# Side-chain swaps in an antibody Fv against a NIPSNAP domain protein

The starting design was an antibody Fv modelled against a NIPSNAP domain-containing protein from Pseudomonadota. Every structure and every effect on binding described here was computed, not measured.

Target sequence: MLLDVRTYTARPGTLKKHLALYEEYGFDIQRKHLGEPLAYLVAESGKLNCYTHIWVYQDAADRSERRNNLQADPAWAVYLEKSANAAYLVSQENQLMTPAKFAPLK

Starting design: VH: EVQLVQSGAEVKKPGSSVKVSCKASGYTFTSYPMHWVRQAPGQGLEWIGEIRPKSGSTKYNQKFKDRATLTVDKSTSTAYMELSSLRSEDTAVYYCARLGYYYASGILDVWGQGTLVTVSS VL: DIQMTQSPSSVSASVGDRVTITCKASQSVIFGVAWYQQKPGKSPKLLIYKGNNRQSGVPSRFSDSGSGTDFTLTISSLQPEDFATYFCQQLNTLPLTFGGGTKVEIK

Here is the predicted structure of the unmutated complex.
């Protein structure tokens, strides 16, 4: 099991607008290719104006194939263009992680 | 309409091999993993393996890894499962099933009609 | 591998009865389970999965619940067409693993 833990930061005051844009144009297409996300979390304290979303794969090969299929979908390209034009996002980062052996998620 | 149509029933002798076909229609064959599952008479479901038609990449249940071979023919949208060194315990209905939605594993949303393979001396 | 223990192995019930089938995982399954229906001589059919996501055409009398290791399929009012064997499948990892099945028989 391989987790892709992604944190995106929006300009202050634009996170809700970004999430609305994503929900309308991006979410269904991303789920089509990547499947059900483990979580989709909005920051309530600390570093504000960011959200974390977590995707689960069998391994790195699974992640590569599913992401390649996503990137090849014209509907995803439409979302990416809209997101770029809106310019709500200021940064994005990720961490590829595996569960610890004692964790409930394995 | 999404459909998986399997080859007909087979009777085999111990020690021989069987190759079951699964022809897909009504969807983009290369966009969905294909799984193989068997069911011995009166028994539950047992996973054999997965093939990803786009890459040909396979994953096998450890129990079958030395005897099972999964392949595809992309030009005919057909998946194949070959099981070698057959024994009487391999008597079962063999199903192909499409992975329709991803989790770390996934749900099998469309199944073939099944292929009875009987292994008898 | 995640072992799935399903109970009961069979149940006899009357039309209109509430039927509950349980499935227990050997470890926590975050994505829950899928449930399949198999009628005699037919292939399994996806019925419902995690959090009452019913496949198209599946009646609302079918529901699922549970989290962690314990999951249930409920048929709120048994109908004659529900006479079948039911299997759970964990959604967390490969290998795919299934419960042993529950045969629902109508009195």
């Amino acid at each position: 099991m391989l987790l892709d833990v992604r944190t995106y930061t929006a300009r202050p005051g634009t996170l809700k607008k970004h999430l609305a844009l994503y929900e309308e144009y991006g979410f269904d297409i991303q789920r089509k290719h990547l499947g059900e996300p483990l979580a989709y979390l909005v920051a309530e304290s600390g570093k504000l104006n960011c959200y974390t979303h977590i995707w689960v794969y069998q391994d790195a090969a699974d992640r590569s194939e599913r992401r390649n299929n996503l990137q090849a979908d014209p509907a995803w390209a439409v979302y990416l263009e809209k997101s770029a034009n809106a310019a709500y996002l200021v940064s994005q980062e990720n961490q590829l992680m595996t569960p610890a052996k004692f964790a409930p998620l394995k | 309409e999404v459909q998986l149509v399997q080859s007909g029933a087979e009777v085999k002798k111990p020690g021989s091999s069987v190759k079951v076909s699964c022809k897909a229609s009504g969807y983009t064959f290369t966009s969905y993993p294909m799984h193989w599952v068997r069911q011995a008479p009166g028994q539950g479901l047992e996973w054999i393996g997965e093939i990803r038609p786009k890459s040909g990449s396979t994953k096998y249940n450890q129990k079958f890894k030395d005897r099972a071979t999964l392949t595809v023919d992309k030009s005919t949208s057909t998946a194949y499962m070959e099981l070698s060194s057959l024994r009487s315990e391999d008597t079962a209905v063999y199903y192909c099933a499409r992975l329709g939605y991803y989790y770390a594993s996934g749900i099998l949303d469309v199944w073939g009609q099944g292929t009875l393979v009987t292994v008898s001396s | 591998d995640i072992q799935m223990t399903q109970s009961p192995s069979s149940v006899s019930a009357s039309v209109g009865d509430r039927v509950t089938i349980t499935c227990k995982a050997s470890q926590s399954v975050i994505f829950g389970v899928a449930w399949y229906q198999q009628k005699p001589g037919k292939s399994p059919k996806l019925l419902i999965y995690k959090g009452n996501n019913r496949q198209s055409g599946v009646p609302s009398r079918f529901s699922d619940s549970g989290s962690g290791t314990d999951f249930t399929l409920t048929i709120s009012s048994l109908q004659p067409e529900d006479f079948a064997t039911y299997f759970c499948q964990q959604l967390n990892t490969l290998p795919l693993t299934f419960g042993g099945g529950t045969k629902v028989e109508i009195k």

Numbering runs sequentially along each chain. Heavy-chain CDR-H2 faced an acidic stretch of the target, where its Arg52 formed salt bridges with Asp62 and Glu65, its Lys59 paired with Asp59, and its Lys54 and Ser55 hydrogen-bonded to Asn69 and Glu65, respectively. In CDR-H3, heavy-chain Tyr101, Tyr102 and Tyr103 gathered around the target loop residue Glu36.

The light chain covered more hydrophobic ground. Light-chain Ile30 and Phe31 lay over target Leu38, Val56 and Leu105, while light-chain Ser28 met target Pro104 and light-chain Leu94 met target Gln58.

Each variant was built on, and compared with, the best design so far, called the parent.

## 1. Heavy-chain Leu99Gly/Gly106Tyr

The Leu99Gly/Gly106Tyr variant was predicted to bind the target worse. Neither CDR-H3 residue had held a steady target contact, and the variant could not be placed reliably, so contacts did not explain the loss. Removing bulk at one end of the loop and adding it at the other may have altered its shape.

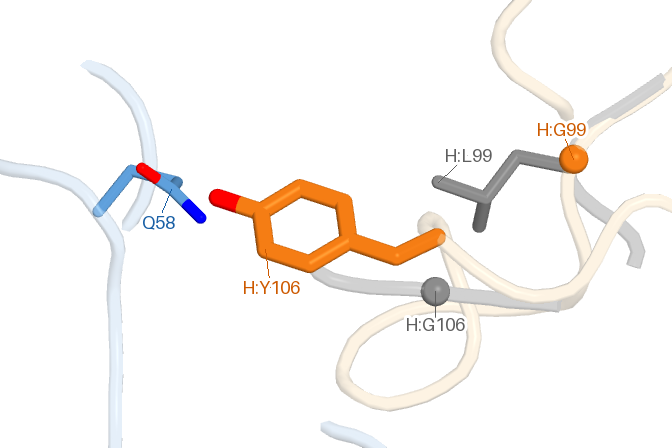
Heavy-chain Leu99Gly/Gly106Tyr laid onto the parent's pose near target Gln58, with old side chains gray, new ones orange and target residues blue. In every panel, a dashed line is a polar contact in that particular model; some don't hold up in repeat predictions, and the text doesn't count them.

## 2. Heavy-chain Lys59Asn/Tyr101Gln

In the modelled complex, Lys59Asn/Tyr101Gln was an affinity-reducing change. Heavy-chain Lys59 had paired with target Asp59, and heavy-chain Tyr101 had rested on target Gly35 and hydrogen-bonded to Arg31 and Glu36. The variant's pose was uncertain, but losing either the charge or the ring could have been costly. The starting design remained the parent.

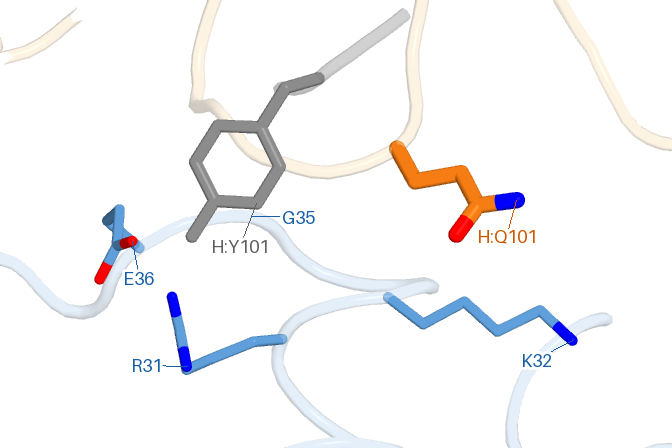
Heavy-chain Tyr101Gln beside target Arg31, Lys32, Gly35 and Glu36.

## 3. Heavy-chain Ser31Asp/Tyr102Leu

With Ser31Asp/Tyr102Leu introduced, we saw far tighter predicted binding. Heavy-chain Ser31 had lacked a steady partner, whereas aspartate lay against the target helix at Lys32 and His33 and formed a salt bridge with Lys32, despite the like charge of nearby Asp73. Heavy-chain Tyr102 had touched target Arg66 and shared a backbone hydrogen bond with Glu36; leucine simply leaned on Glu36.

The pose also shifted. The backbone of heavy-chain Thr30 bonded to target Asn69, heavy-chain Tyr32 met target Lys32, and heavy-chain Tyr101 traded target Gly35 and Glu36 for Arg66. Heavy-chain Arg52 lost its salt bridge to target Glu65. The new charge pair was a plausible source of the gain, though the swaps came together. Both were carried forward.

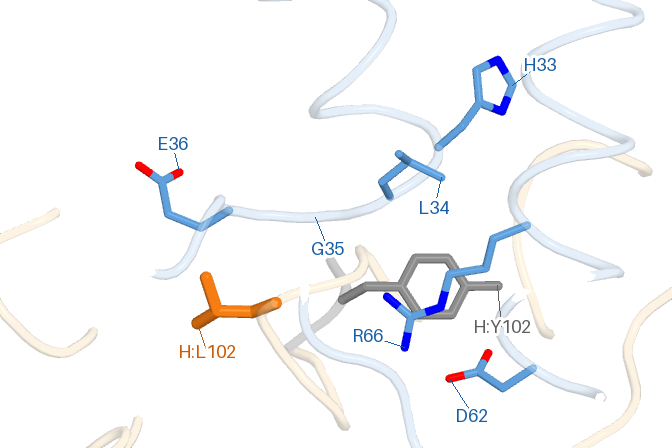
Heavy-chain Tyr102Leu among target His33, Gly35, Glu36, Asp62 and Arg66.

## 4. Heavy-chain Asp31Ser/Gly106Tyr

Applied to the new parent, Asp31Ser/Gly106Tyr was predicted to be highly detrimental to binding. It removed the carboxylate that paired with target Lys32 and put a large ring at a CDR-H3 position with no steady target contact. No dependable pose emerged, and either swap could have been responsible.

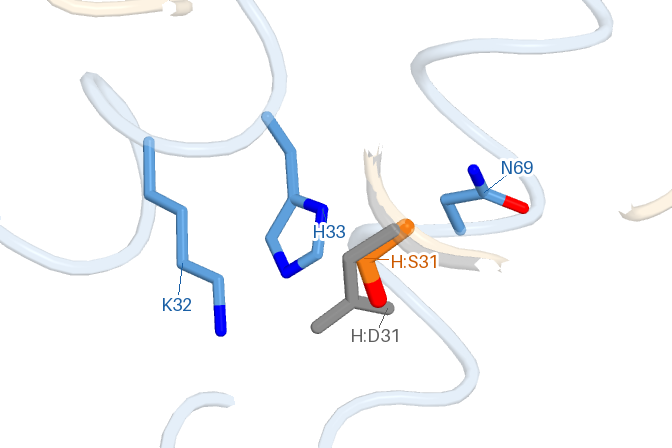
Heavy-chain Asp31Ser laid onto the parent's pose, with target Lys32, His33 and Asn69.

## 5. Heavy-chain Asp31Ser/light-chain Gly51Ser

Heavy-chain Asp31Ser/light-chain Gly51Ser amounted to a large downgrade in predicted binding. Heavy-chain Ser31 only grazed target His33 and Asn69, and the salt bridge to Lys32 was gone. Its neighbours, heavy-chain Thr30 and Tyr32, let go of target Asn69 and Lys32. Light-chain position 51 had no steady contact in either form, making the lost aspartate the likelier cause, although an indirect light-chain effect remained possible.

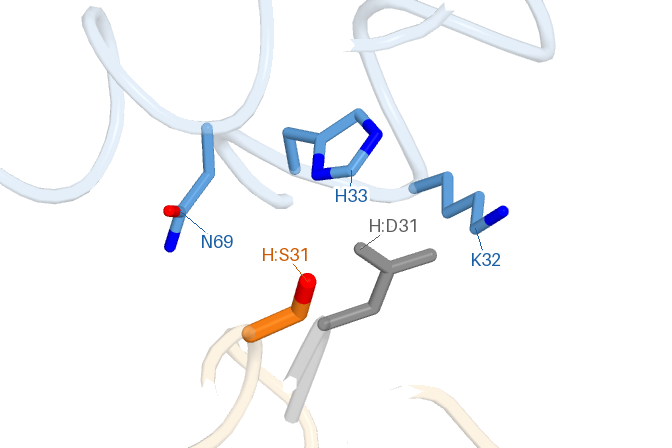
Heavy-chain Asp31Ser facing target Lys32, His33 and Asn69.

## 6. Heavy-chain Leu102Tyr/Gly106Tyr

The Leu102Tyr/Gly106Tyr variant was computed to bind far worse. Heavy-chain Leu102 had rested on target Glu36, but neither new tyrosine could be located with confidence. Gly106Tyr had now accompanied a loss with three different partners, suggesting that the loop needed glycine's small size or flexibility, though that swap was not isolated.

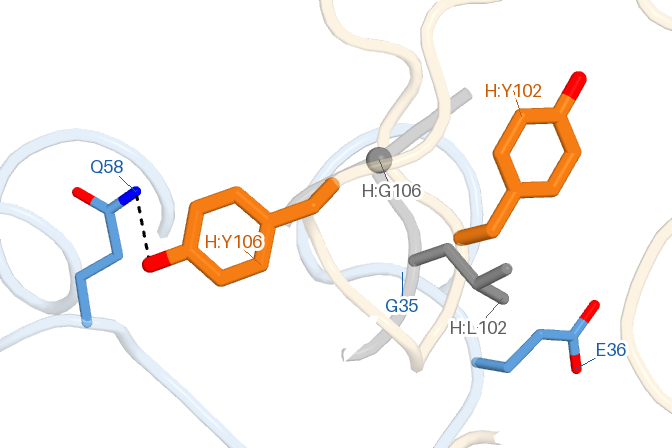
Heavy-chain Leu102Tyr/Gly106Tyr with target Gly35, Glu36 and Gln58.

## 7. Heavy-chain Lys54Thr/Ala104His

For the complex, Lys54Thr/Ala104His sharply reduced predicted affinity. Heavy-chain Lys54 had hydrogen-bonded to target Asn69, which the shorter threonine scarcely reached. Heavy-chain His104 kept alanine's backbone hydrogen bond to target Gln58 and added packing against Val56, Tyr57 and Gln58. The lost bond, or the cost of partly burying a polar ring, may have outweighed that packing.

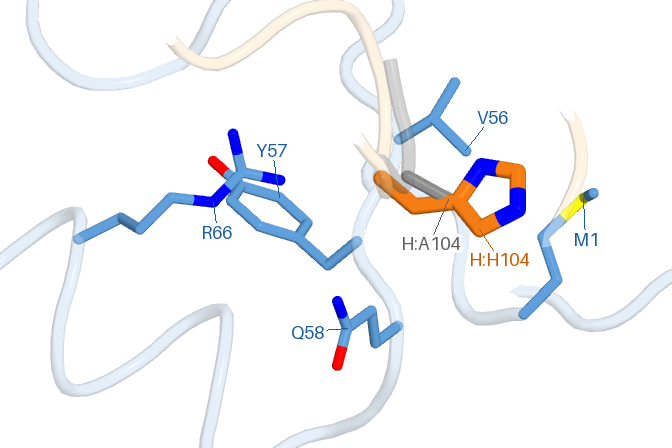
Heavy-chain Ala104His near target Met1, Val56, Tyr57 and Gln58.

## 8. Heavy-chain Arg52Tyr/Tyr101Glu

Introducing Arg52Tyr/Tyr101Glu gave much looser predicted binding. Heavy-chain Arg52 had lain along target Asp62 and Glu65, pairing with Asp62, while heavy-chain Tyr101 had rested on target His33 and Arg66. The new pose was unresolved, but removing a positive charge and adding a negative one probably suited this largely acidic surface poorly.

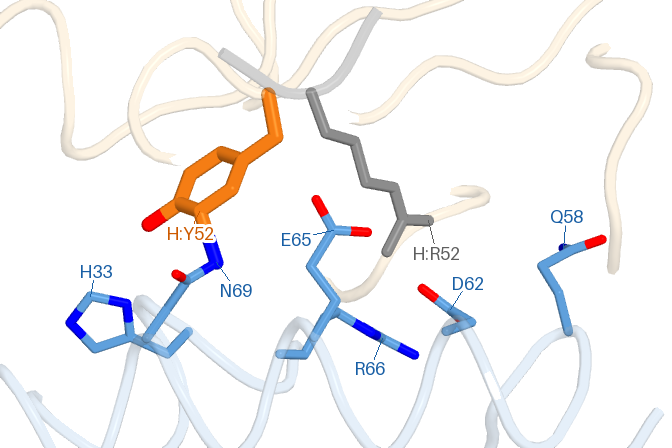
Heavy-chain Arg52Tyr beside target Asp62, Glu65, Arg66 and Asn69.

## 9. Heavy-chain Arg52Pro/light-chain Phe31Ile

On this parent, heavy-chain Arg52Pro/light-chain Phe31Ile was predicted to harm binding severely. Proline could not replace the salt bridge to target Asp62 and might have distorted CDR-H2. Isoleucine offered less reach than the ring that had spanned target Met1, Leu38, Val56 and Leu105. Without a trustworthy pose, both explanations remained inferences.

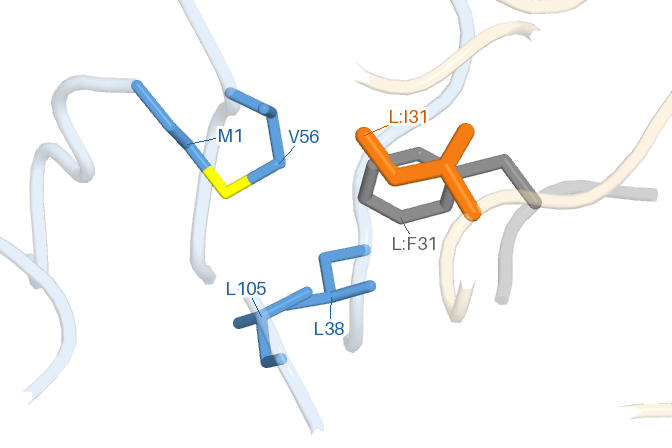
Light-chain Phe31Ile with target Met1, Leu38, Val56 and Leu105.

## 10. Heavy-chain Lys59Asn/Ala104Met

Lys59Asn/Ala104Met was a major downgrade to modelled binding. Heavy-chain Lys59 had made a salt bridge to target Asp59 and a hydrogen bond to Gln58; asparagine merely brushed Gln58. Heavy-chain Met104 retained the backbone bond to target Gln58 and reached Met1, Val56 and Tyr57. Meanwhile, heavy-chain Thr30 lost its bond to target Asn69, and heavy-chain Asp31 its packing against target Lys32. The added hydrophobic contact apparently did not compensate.

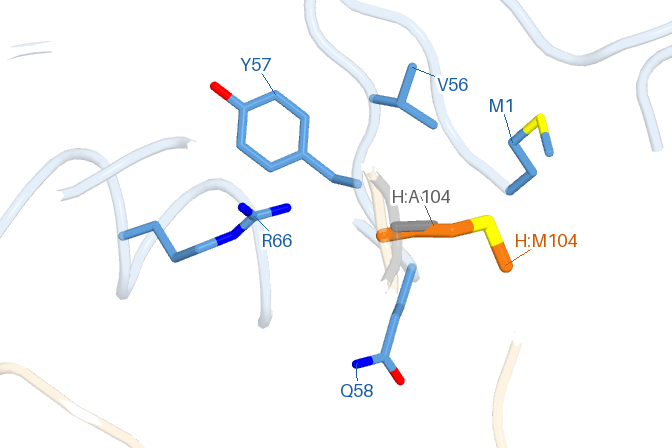
Heavy-chain Ala104Met near target Met1, Val56, Tyr57 and Gln58.

## 11. Heavy-chain Leu102Phe/Tyr103Asn

The prediction for Leu102Phe/Tyr103Asn was that it bound far worse. Heavy-chain Phe102 rested on target Glu36, as leucine had. Heavy-chain Asn103 kept tyrosine's contact with target Glu36 and its backbone bond to Arg66, and gained a hydrogen bond to the Glu36 backbone, but no longer covered Leu38 and Val56. Heavy-chain Thr30 and Asp31 also disengaged from target Asn69 and Lys32. A polar bond seemed a poor substitute for the ring's hydrophobic packing.

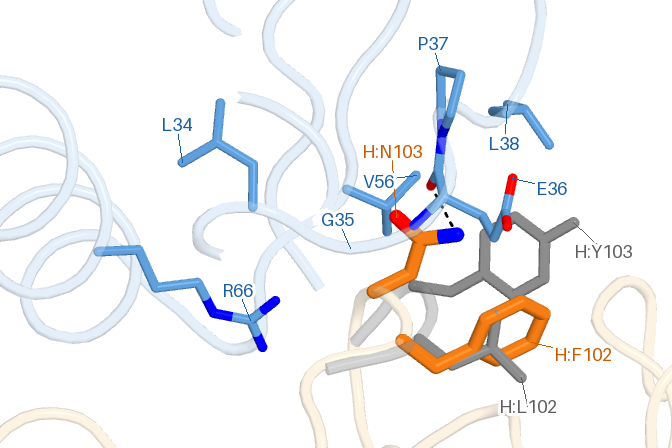
Heavy-chain Leu102Phe/Tyr103Asn among target Glu36, Leu38, Val56 and Arg66.

## 12. Light-chain Phe31Val/Leu94Ala

In the computed complex, Phe31Val/Leu94Ala was a strongly affinity-reducing change. Light-chain Phe31 had covered the target's hydrophobic patch around Leu38 and Val56, and light-chain Leu94 had leaned on target Gln58. Shortening both probably left gaps, although the variant's placement was too uncertain to show them.

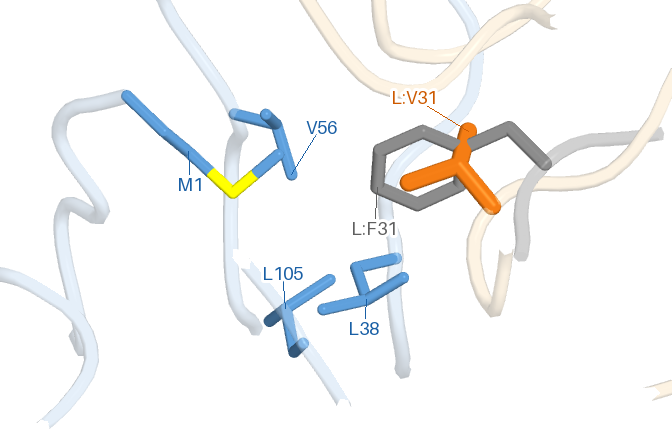
Light-chain Phe31Val facing target Met1, Leu38, Val56 and Leu105.

## 13. Heavy-chain Arg52Tyr/Ala104Lys

With Arg52Tyr/Ala104Lys in place, we saw far looser predicted binding. Tyrosine removed the charge that had paired with target Asp62. Heavy-chain Ala104 had made a backbone bond to target Gln58, and lysine there might have brought a charge too near target Val56 or Arg66. No reliable pose was available to check this.

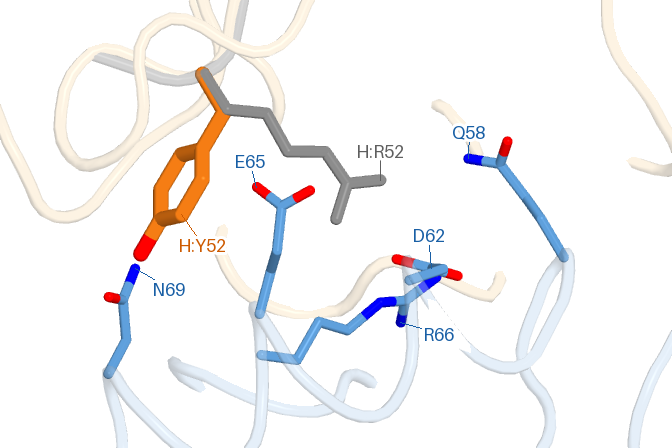
Heavy-chain Arg52Tyr laid onto the parent's pose, with target Gln58, Asp62, Glu65 and Arg66.

## 14. Heavy-chain Asp31Asn/Tyr103Asn

Applied to the parent, Asp31Asn/Tyr103Asn was predicted to be very damaging to binding. At heavy-chain position 31, asparagine kept aspartate's shape without its charge attraction to target Lys32. At heavy-chain position 103, it replaced the ring lying across target Glu36, Leu38 and Val56. The variant found no convincing pose, and either loss could have mattered.

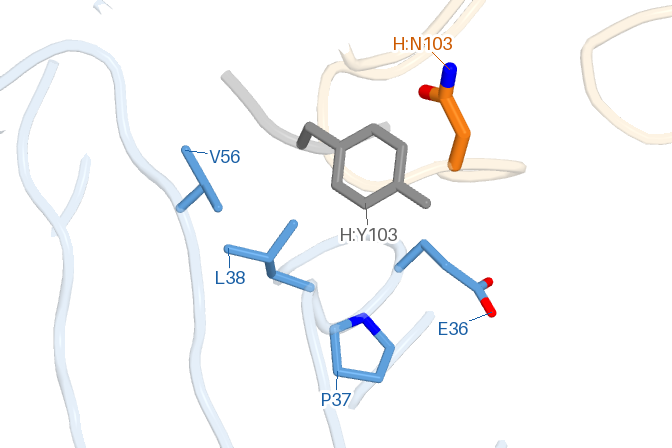
Heavy-chain Tyr103Asn laid onto the parent's pose, with target Glu36, Pro37, Leu38 and Val56.

## 15. Heavy-chain Tyr101Trp/Ala104Phe

Tyr101Trp/Ala104Phe came out as a steep downgrade in expected binding. Heavy-chain Trp101 held target Arg66 but lost His33, while heavy-chain Phe104 added packing against target Met1, Val56, Tyr57 and Gln58. Heavy-chain Arg52 and Leu102 gained polar contacts, but heavy-chain Asp31 lost its packing against target Lys32, heavy-chain Ser55 its bond to target Glu65, and light-chain Leu94 its contact with target Gln58. The larger rings may have displaced the surrounding interface.

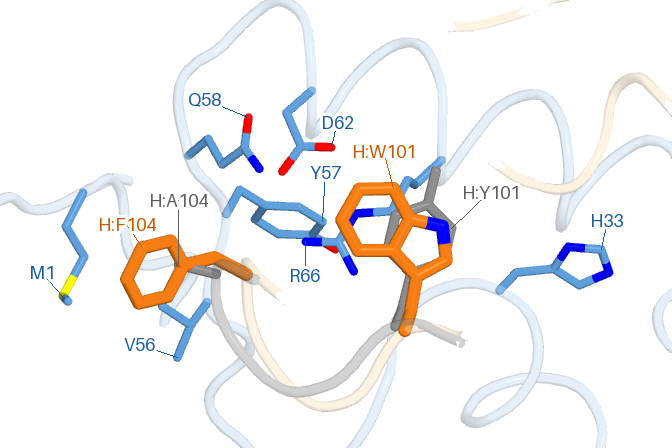
Heavy-chain Tyr101Trp/Ala104Phe with target Met1, His33, Val56, Gln58 and Arg66.

## 16. Heavy-chain Gly100Ile/Leu102Tyr

The Gly100Ile/Leu102Tyr variant was predicted to bind better, and it became the parent. Heavy-chain position 100 had no steady target contact before or after, and heavy-chain Tyr102 lay against target Glu36 as leucine had, so contacts did not account for the gain. A branched residue in place of glycine may have stiffened CDR-H3, but neither swap was tested alone.

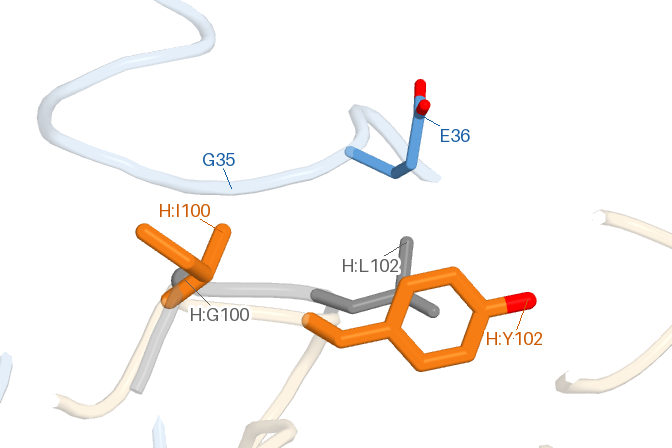
Heavy-chain Gly100Ile/Leu102Tyr near target Gly35 and Glu36.

## 17. Heavy-chain Thr30Tyr/Tyr103Pro

For this parent, Thr30Tyr/Tyr103Pro greatly reduced computed affinity. Heavy-chain Tyr30 only skimmed target Asn69, where threonine had made a backbone hydrogen bond. Heavy-chain Pro103 kept contact with target Val56 and the backbone bond to Arg66, but lost Glu36 and Leu38. A new backbone bond from heavy-chain Ala104 to target Arg66 apparently could not offset those losses, and the parent was retained.

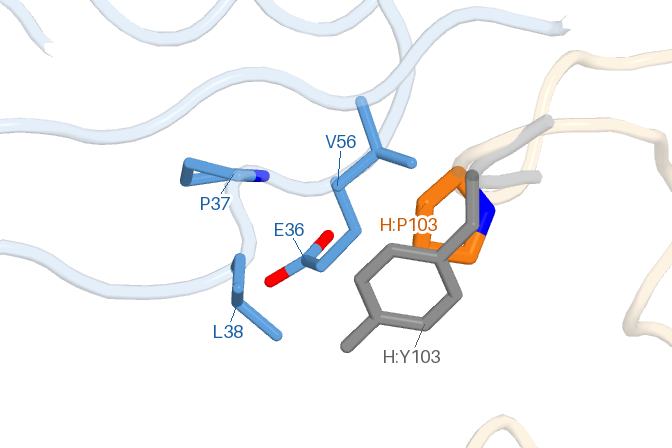
Heavy-chain Tyr103Pro beside target Glu36, Pro37, Leu38 and Val56.

## The best design and what the target favored

Variant 16 was the best overall, with a confidently modelled interface and far better predicted binding than the start. Because heavy-chain position 102 had returned to tyrosine, its net change was heavy-chain Ser31Asp/Gly100Ile.

Final design: VH: EVQLVQSGAEVKKPGSSVKVSCKASGYTFTDYPMHWVRQAPGQGLEWIGEIRPKSGSTKYNQKFKDRATLTVDKSTSTAYMELSSLRSEDTAVYYCARLIYYYASGILDVWGQGTLVTVSS VL: DIQMTQSPSSVSASVGDRVTITCKASQSVIFGVAWYQQKPGKSPKLLIYKGNNRQSGVPSRFSDSGSGTDFTLTISSLQPEDFATYFCQQLNTLPLTFGGGTKVEIK

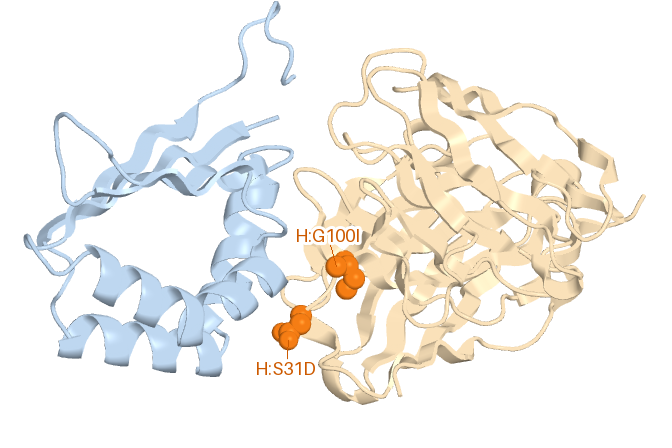
The whole final complex, with the target pale blue, the binder pale orange and heavy-chain Asp31 and Ile100 as orange spheres.

The predictions favored charges matched to each part of the target: an acid at heavy-chain position 31 for target Lys32, and basic heavy-chain Arg52 and Lys59 for target Asp62 and Asp59. They also favored aromatic rings at heavy-chain position 103 and light-chain position 31, which together with light-chain Ile30 covered target Met1, Leu38, Val56 and Leu105. Heavy-chain Tyr101 suited target His33 and Arg66. Both leucine and tyrosine at heavy-chain position 102 appeared in improved designs, tyrosine alongside heavy-chain Ile100.

The predictions disfavored variants that neutralized those charges, shrank those rings, or enlarged heavy-chain Ala104 or Gly106, although every swap had a partner that could share the blame. Extra contacts alone were a poor guide. Larger residues at heavy-chain position 104 touched more of the target, and the salt bridge from heavy-chain Arg52 to target Glu65 repeatedly returned, all in variants predicted to bind far worse. The favored designs kept CDR-H1 seated on target Lys32, His33 and Asn69 while holding the acidic stretch and the hydrophobic patch at the same time.